# Side-chain chemistry of a minibinder for a bacterial DUF2019 domain

The site on this bacterial DUF2019 domain-containing protein posed a problem of mixed chemistry. Aromatic rings and methionines lay among amides and charged groups, mostly on helices. A binder had to cover the greasy parts without burying polar groups that lacked a partner.

Target sequence: MTIDEIKIAYRMHATAHGKATMTGDYKAANRSHDELVALVPVMRSFGEAGTAALRELTEDADEAVVCWSATHLLASDEGKALGALEPLARKPGPIGFNAKMVIQQWKKGELPLP

Starting binder, a 74-residue helical design: MSEKEINKLVKRVQDLVYAVAEKLDEQGDDDGAGKLLKKYFDDNVLGELAEAEDAEGLEEAIEELEEELEELES

Folding the sequences together gives this model.
């Protein structure tokens, strides 16, 4: 896969995961989660190109895409990742709370990242 | 039980996990909030119950979370 194909797939699966979570569609959520997690080592194998792809994904319009990509970006570019997560953390609801907890656990050194 | 009915139970568990976690965080127990989210979502206890179509397990989780929420709100 090219890095452009990976970015498209990542965005697609993160969007699908967000939708499935909103409705409790566990089969769709589990499939999207597994596909998304499988993309992370592939993205990291591209080195800086993979990191740049994550940075671009943190600027997506879909908050699920931003939250997923910023979380995966933390270890490679903390400043960009936190810059995307902090505005999300101010929002009410599940995505905002998840972003808040990701930030807190990261700052404690307790966030488990692939 | 139908897939649609299982999905409703899954959604109820999700909503309760967030409600309990938010309450724990408001009371200063952000570690407890994070552990709860990790258990049900990252460790995928919820997805395992859902894939097994374990309605009893989902209903037990709902009862436990409702009791915990009520305790935290008192």
């Amino acid at each position: 896969m090219t890095i452009d194909e990976i970015k498209i797939a990542y965005r697609m699966h993160a969007t699908a995961h967000g939708k499935a979570t909103m409705t409790g569609d566990y089969k769709a959520a589990n499939r999207s989660h597994d596909e998304l997690v499988a993309l992370v080592p592939v993205m990291r194998s591209f080195g800086e190109a993979g990191t740049a792809a994550l940075r671009e994904l943190t600027e997506d319009a879909d908050e699920a895409v931003v939250c997923w990509s910023a979380t995966h970006l933390l270890a490679s570019d903390e400043g960009k990742a936190l810059g995307a997560l902090e505005p999300l953390a101010r929002k009410p609801g599940p995505i905002g709370f998840n972003a808040k907890m990701v930030i807190q656990q990261w700052k404690k050194g307790e966030l488990p990242l692939p | 039980m139908s897939e649609k009915e299982i999905n409703k139970l899954v959604k109820r568990v999700q909503d309760l996990v967030y409600a309990v976690a938010e309450k724990l965080d408001e009371q200063g127990d952000d570690d407890g909030a994070g552990k709860l989210l990790k258990k049900y979502f990252d460790d995928n206890v919820l997805g395992e119950l859902a894939e097994a179509e374990d309605a009893e397990g989902l209903e037990e989780a709902i009862e436990e979370l409702e009791e915990e929420l009520e305790e935290l709100e008192s």

All structures and changes in binding came from computation, not experiment. Each mutant was built on the best design so far, called the template, and compared with it.

## 1. G34A

Gly34, in the binder's second helix, only grazed the target's Met101 and Gln105. Alanine gave a predicted gain, and this mutant became the template. The new methyl group packed against Gln105. Alanine also favors a helix more than glycine does, so both packing and a steadier backbone may have contributed.

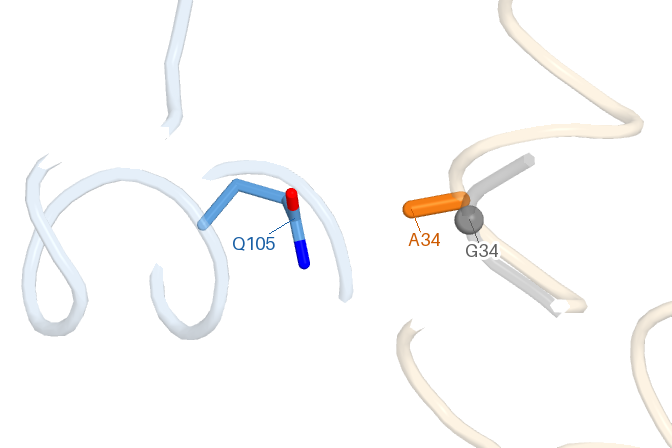
G34A beside the target's Gln105, with the old side chain in gray, the new one in orange and target residues in blue. Each close-up shows one of several predicted models, with close polar atoms joined by dashes; the discussion ignores those that don't recur across predictions.

## 2. Y18L

Tyr18, in the binder's first helix, lay against the target's Pro94, Phe97 and Asn98 and hydrogen-bonded to Asn98. Leucine was predicted to destabilize the complex severely and was discarded. No reliable pose emerged. Leucine is hydrophobic too, but probably could not replace a broad ring with a hydrogen-bonding tip.

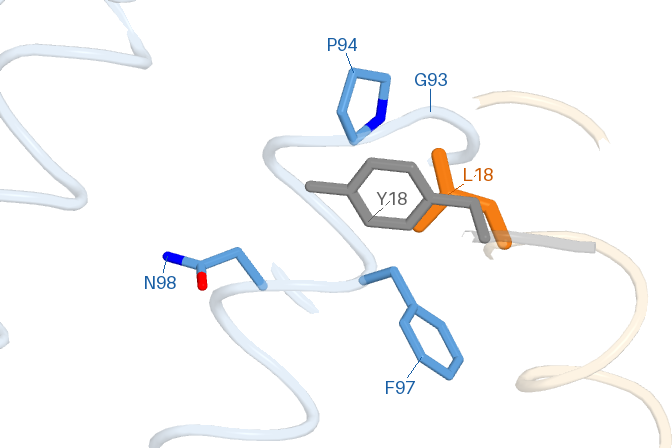
Y18L with the target's Pro94, Phe97 and Asn98.

## 3. D30A

The binder's Asp30, in helix 2, formed a salt bridge with the target's Lys108. Alanine left predicted binding essentially unchanged, and the template stayed. Ala30 merely brushed the target's Met101 and Gln104, suggesting that this salt bridge had been worth little.

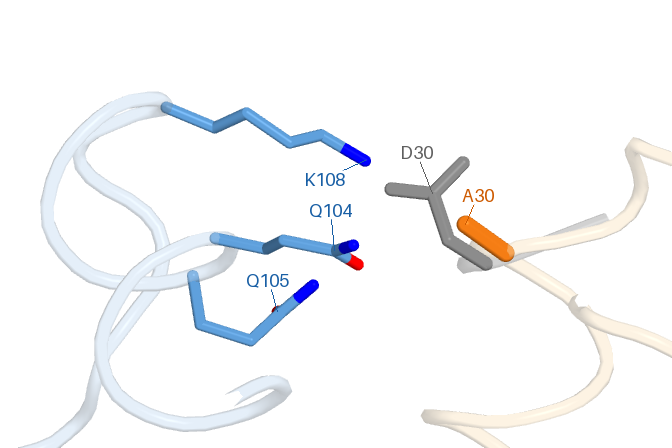
D30A with the target's Gln104, Gln105 and Lys108.

## 4. K23E, D30S and E53D

In the binder, Lys23 in helix 1 had no consistent target contact, Asp30 paired with the target's Lys108, and the loop residue Glu53 skimmed the target's Tyr26 and Lys27. Together the substitutions were expected to help, and all were carried forward.

Glu23 still had no steady partner, Ser30 hydrogen-bonded to the target's Gln104, and Asp53 formed a salt bridge with Lys27. The binder's Gln14 also gained a hydrogen bond to Tyr26, while its Phe41 and Glu51 packed against Tyr26 and Lys27, respectively. The new polar pairs offered a plausible explanation, but no single substitution could be credited.

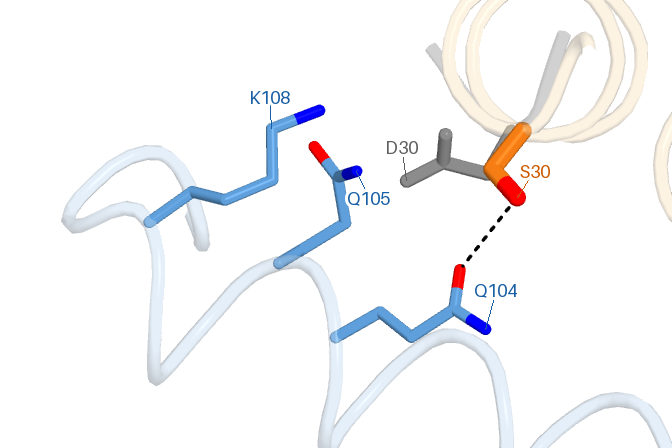
D30S with the target's Gln104, Gln105 and Lys108.

## 5. D31I

In this template, Asp31 of binder helix 2 made a salt bridge with the target's Lys108, while also sitting near its like-charged Glu110. Isoleucine brought a predicted loss and was dropped. It hardly reached Lys108. Losing the attraction apparently cost more than relieving the repulsion returned.

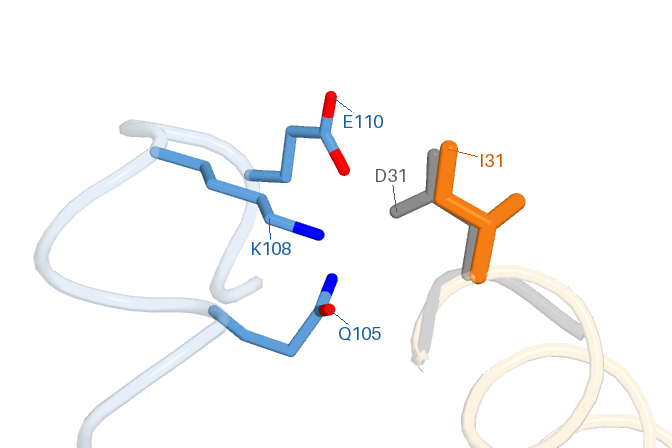
D31I with the target's Gln105, Lys108 and Glu110.

## 6. V10A

Val10, in binder helix 1, rested on the target's Gly24 and Tyr26. Alanine produced a large predicted gain, making this mutant the template.

Ala10 kept only the Gly24 contact. The binder's Lys11 now packed on the target's Thr23, and its Asn44 hydrogen-bonded to the target's Asn30, while the Phe41–Tyr26 and Glu51–Lys27 packing disappeared. A smaller side chain probably let the helix settle more comfortably against the target's Gly24 loop.

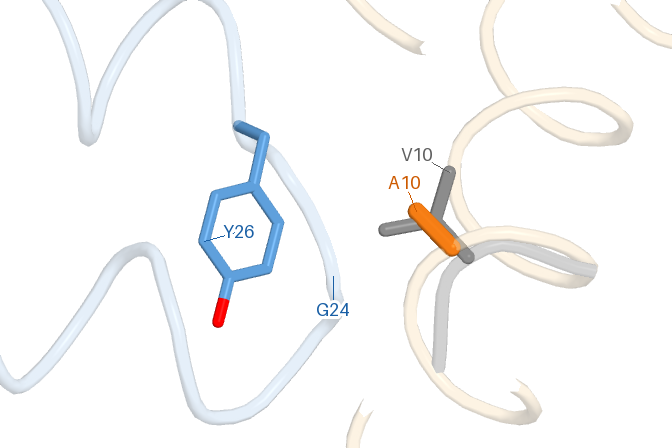
V10A with the target's Gly24 and Tyr26.

## 7. E51W

Glu51, in binder helix 3, hydrogen-bonded to the target's Asn30. Tryptophan was expected to hurt and was not kept. The ring found no lasting contact, and the pose shifted. The binder's Ile6 and Ala10 moved onto the target's Tyr26, while its Gln14 lost the hydrogen bond to that residue. The Asn30 bond may have helped hold the binder in register.

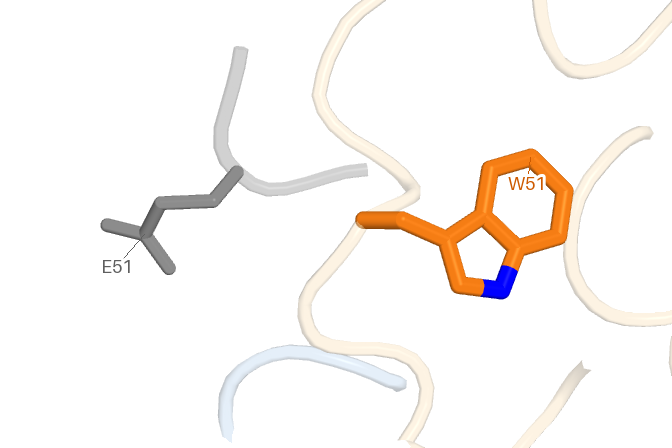
E51W, with the old binder overlaid on the new pose and no target residue near enough to be drawn.

## 8. S30Q

The binder's Ser30 by now only lightly touched the target's Met101 and Gln104. Glutamine was predicted to be neutral, so serine remained. The longer side chain packed on Gln104, but this position at the edge of the interface seemed to tolerate varied chemistry without rewarding it.

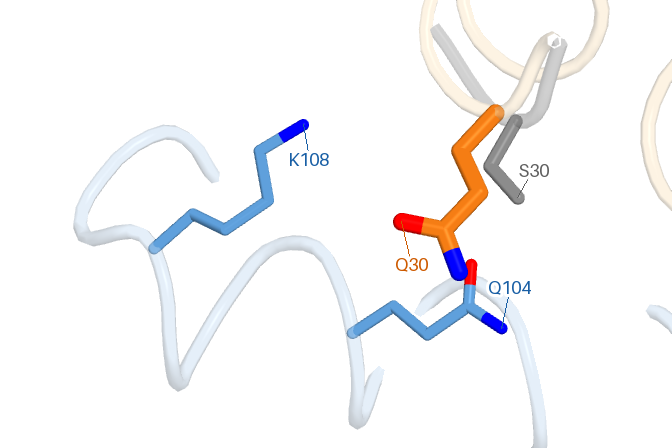
S30Q with the target's Gln104 and Lys108.

## 9. N7R, Q14Y and Y18E

These substitutions all lay in binder helix 1. Asn7 packed on the target's Gly24 and Asp25. Gln14 hydrogen-bonded to the target's Thr21 backbone and to Tyr26, against which it also packed. Tyr18 covered the Pro94, Phe97 and Asn98 patch.

The combination caused a large predicted loss and was rejected. It yielded no trustworthy pose. Putting a carboxylate on a largely nonpolar patch was a likely cause, consistent with Y18L, but the other substitutions could have shared the blame.

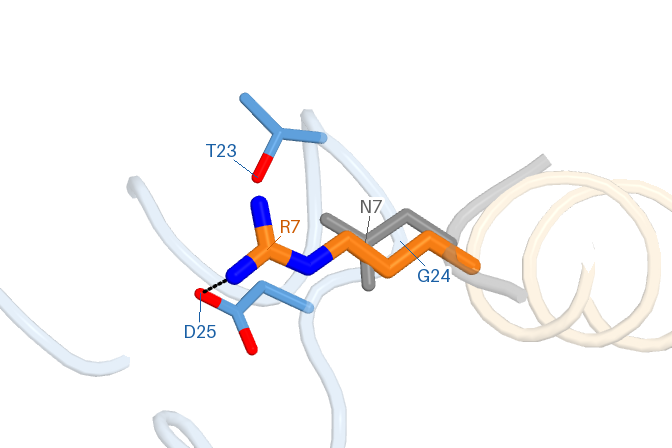
N7R with the target's Thr23, Gly24 and Asp25.

## 10. E51K

This substitution reversed the charge of the binder's Glu51, a hydrogen-bond partner of the target's Asn30. It was predicted to destabilize the complex greatly, and glutamate stayed. Lys51 packed on Asn30 without the bond, and the binder's Lys11 left the target's Met22, Thr23 and Gly24 for Tyr26. Positive charge near the target's Lys27 may have compounded the loss of the bond.

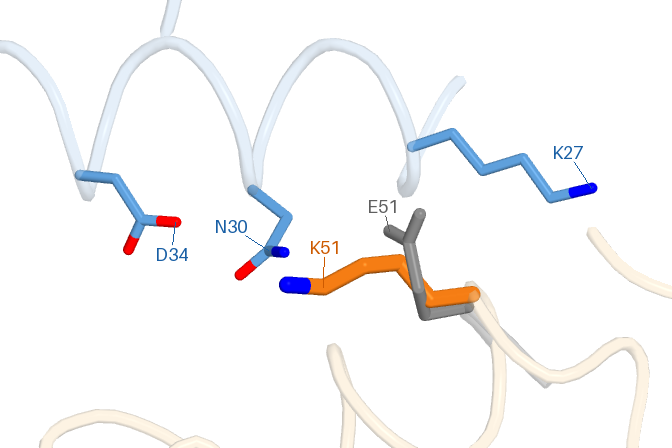
E51K with the target's Lys27, Asn30 and Asp34.

## 11. L37R

Leu37, in binder helix 2, sat against the target's Phe97 and Met101. Arginine was expected to hurt badly and was set aside. It retained the Met101 contact and hydrogen-bonded to the target's Asn98, but no longer packed on Phe97. The new bond probably could not pay for placing a charge in a hydrophobic contact.

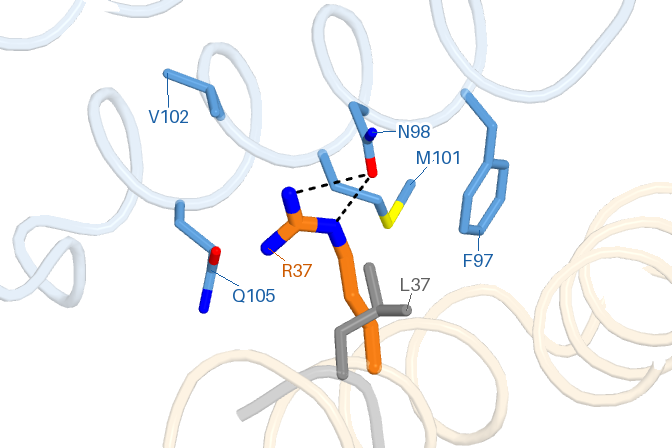
L37R with the target's Phe97, Asn98 and Met101.

## 12. A34Y

The binder's Ala34 packed on the target's Gln105. Tyrosine made no appreciable predicted difference, and alanine was retained. The ring reached the target's Met101 as well as Gln105. There was evidently room for it, but a methyl group seemed to supply the available benefit.

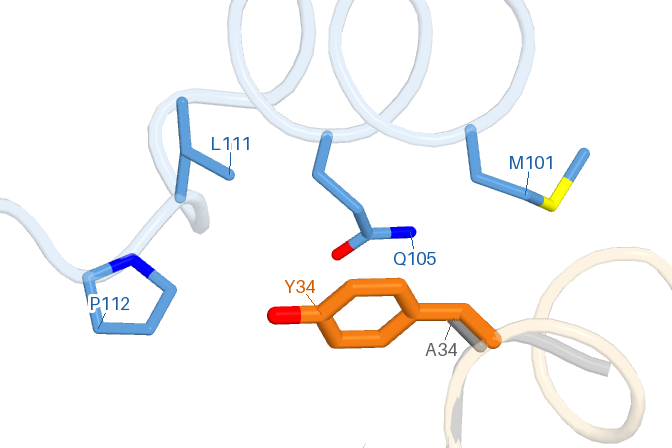
A34Y with the target's Met101, Gln105, Leu111 and Pro112.

## 13. E51L

Leucine replaced the binder's Glu51, whose carboxylate bonded to the target's Asn30. The result was a predicted loss, leaving the template as it was. Leu51 had no steady contact, and the binder shifted. Its Asp31 and Lys38 gained hydrogen bonds to the target's Gln104 and Gln105, respectively, but its Gln14 came off Tyr26. As with tryptophan, hydrophobic bulk seemed a poor exchange for the Asn30 bond.

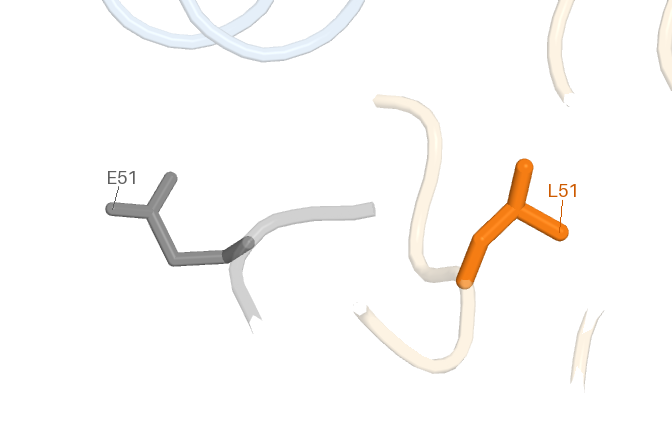
E51L, with the old binder superimposed on the new pose and no target residue close enough to be shown.

## 14. N7H, E22V and E51R

In the template, Asn7 touched the target's Gly24 and Asp25, Glu22 in helix 1 lay on the target's Phe97, and Glu51 bonded to its Asn30. The mutant was predicted to destabilize the complex and was not adopted.

His7 and Val22 kept their predecessors' contacts, whereas Arg51 scarcely met Asn30. The pose moved, and the binder's Lys11 lost the target's Thr23 and Gly24. The earlier mutants made E51R the leading suspect, though it was not tested alone.

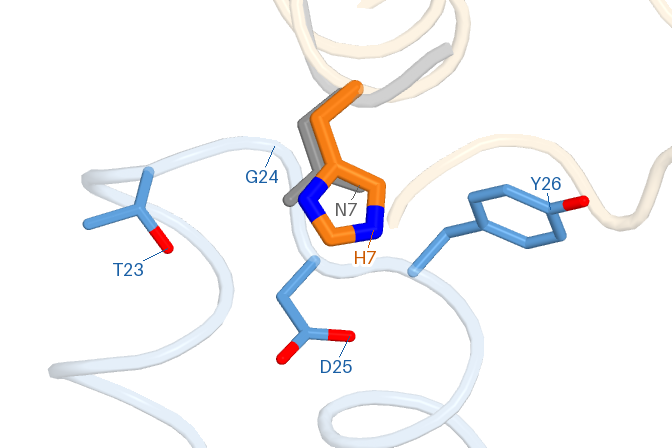
N7H with the target's Thr23, Gly24, Asp25 and Tyr26.

## 15. Y18L, G47N and E51W

The binder's Tyr18 covered the target's Pro94, Phe97 and Asn98. In binder helix 3, the Gly47 backbone and Glu51 both hydrogen-bonded to the target's Asn30. Replacing them together led to a steep predicted loss, and none of the substitutions was kept.

In the shifted pose, Leu18 packed only on Pro94, the Asn47 backbone bonded to the target's His17, and Trp51 just grazed Tyr26 and Asn30. The binder's Asn44 also lost its bond to Asn30. Y18L and E51W had each been expected to hurt alone, so the effect of G47N remained unknown.

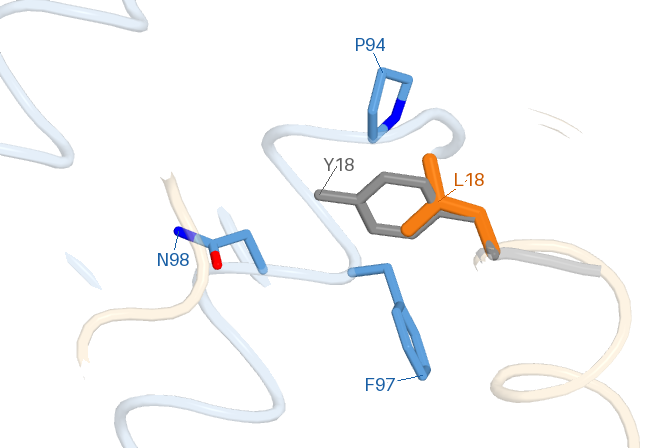
Y18L with the target's Pro94, Phe97 and Asn98.

## 16. N7H

The binder's Asn7, which packed on the target's Gly24 and Asp25, was changed on its own. Predicted binding stayed about level, and the template was retained. His7 preserved that packing and added a hydrogen bond to Asp25, perhaps too exposed to water to matter. This suggested that N7H had not driven the predicted loss in mutant 14.

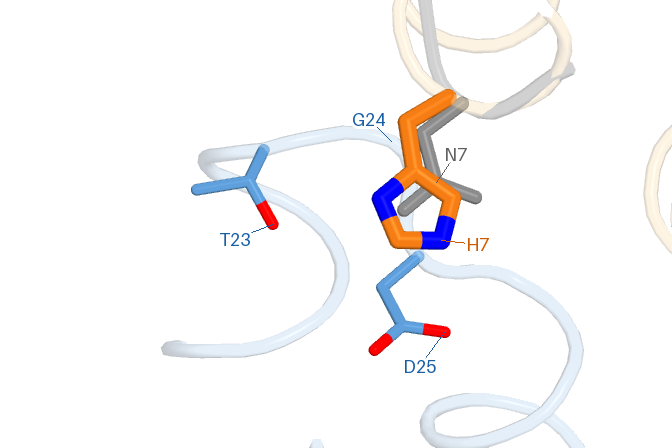
N7H with the target's Thr23, Gly24 and Asp25.

## The best design and what the predictions favored

Mutant 6 was the best overall, carrying V10A, K23E, D30S, G34A and E53D. It showed a large predicted gain over the start, with a confidently modelled interface.

Final sequence: MSEKEINKLAKRVQDLVYAVAEELDEQGDSDGAAKLLKKYFDDNVLGELAEADDAEGLEEAIEELEEELEELES

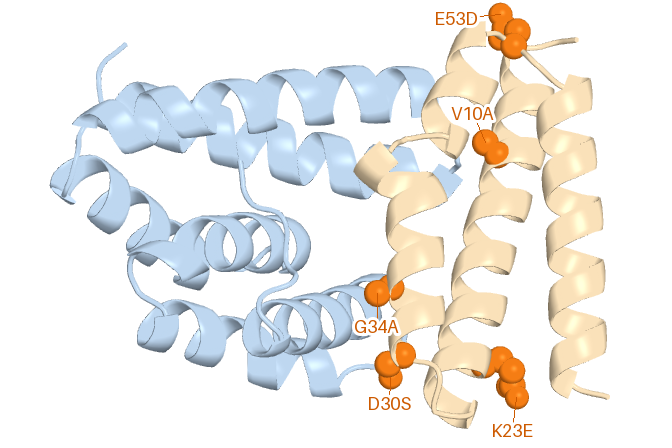
The whole final complex, with the target in pale blue, the binder in pale orange and the side chains that differ from the start as orange spheres.

Around the target's Phe97, the predictions favored an aromatic, hydrogen-bonding tyrosine at binder position 18 and a hydrophobic leucine at 37. Against the target's Gly24 loop they favored a small side chain at 10, with Lys11 and Gln14 contacting the target nearby. At binder position 34, alanine was enough.

The favored polar contacts were the binder's Glu51 with the target's Asn30 and its Asp31 with Lys108. The binder's Asp53 paired with Lys27, although its contribution was never isolated. Binder position 30 was permissive, and position 7 accepted histidine.

The predictions argued against removing the ring at 18, placing arginine at 37, adding bulk at 10, restoring glycine at 34, or exchanging the acids at 31 and 51 for hydrophobic residues. Lysine at 51 was especially disfavored. Extra contacts alone did not reliably improve predicted binding.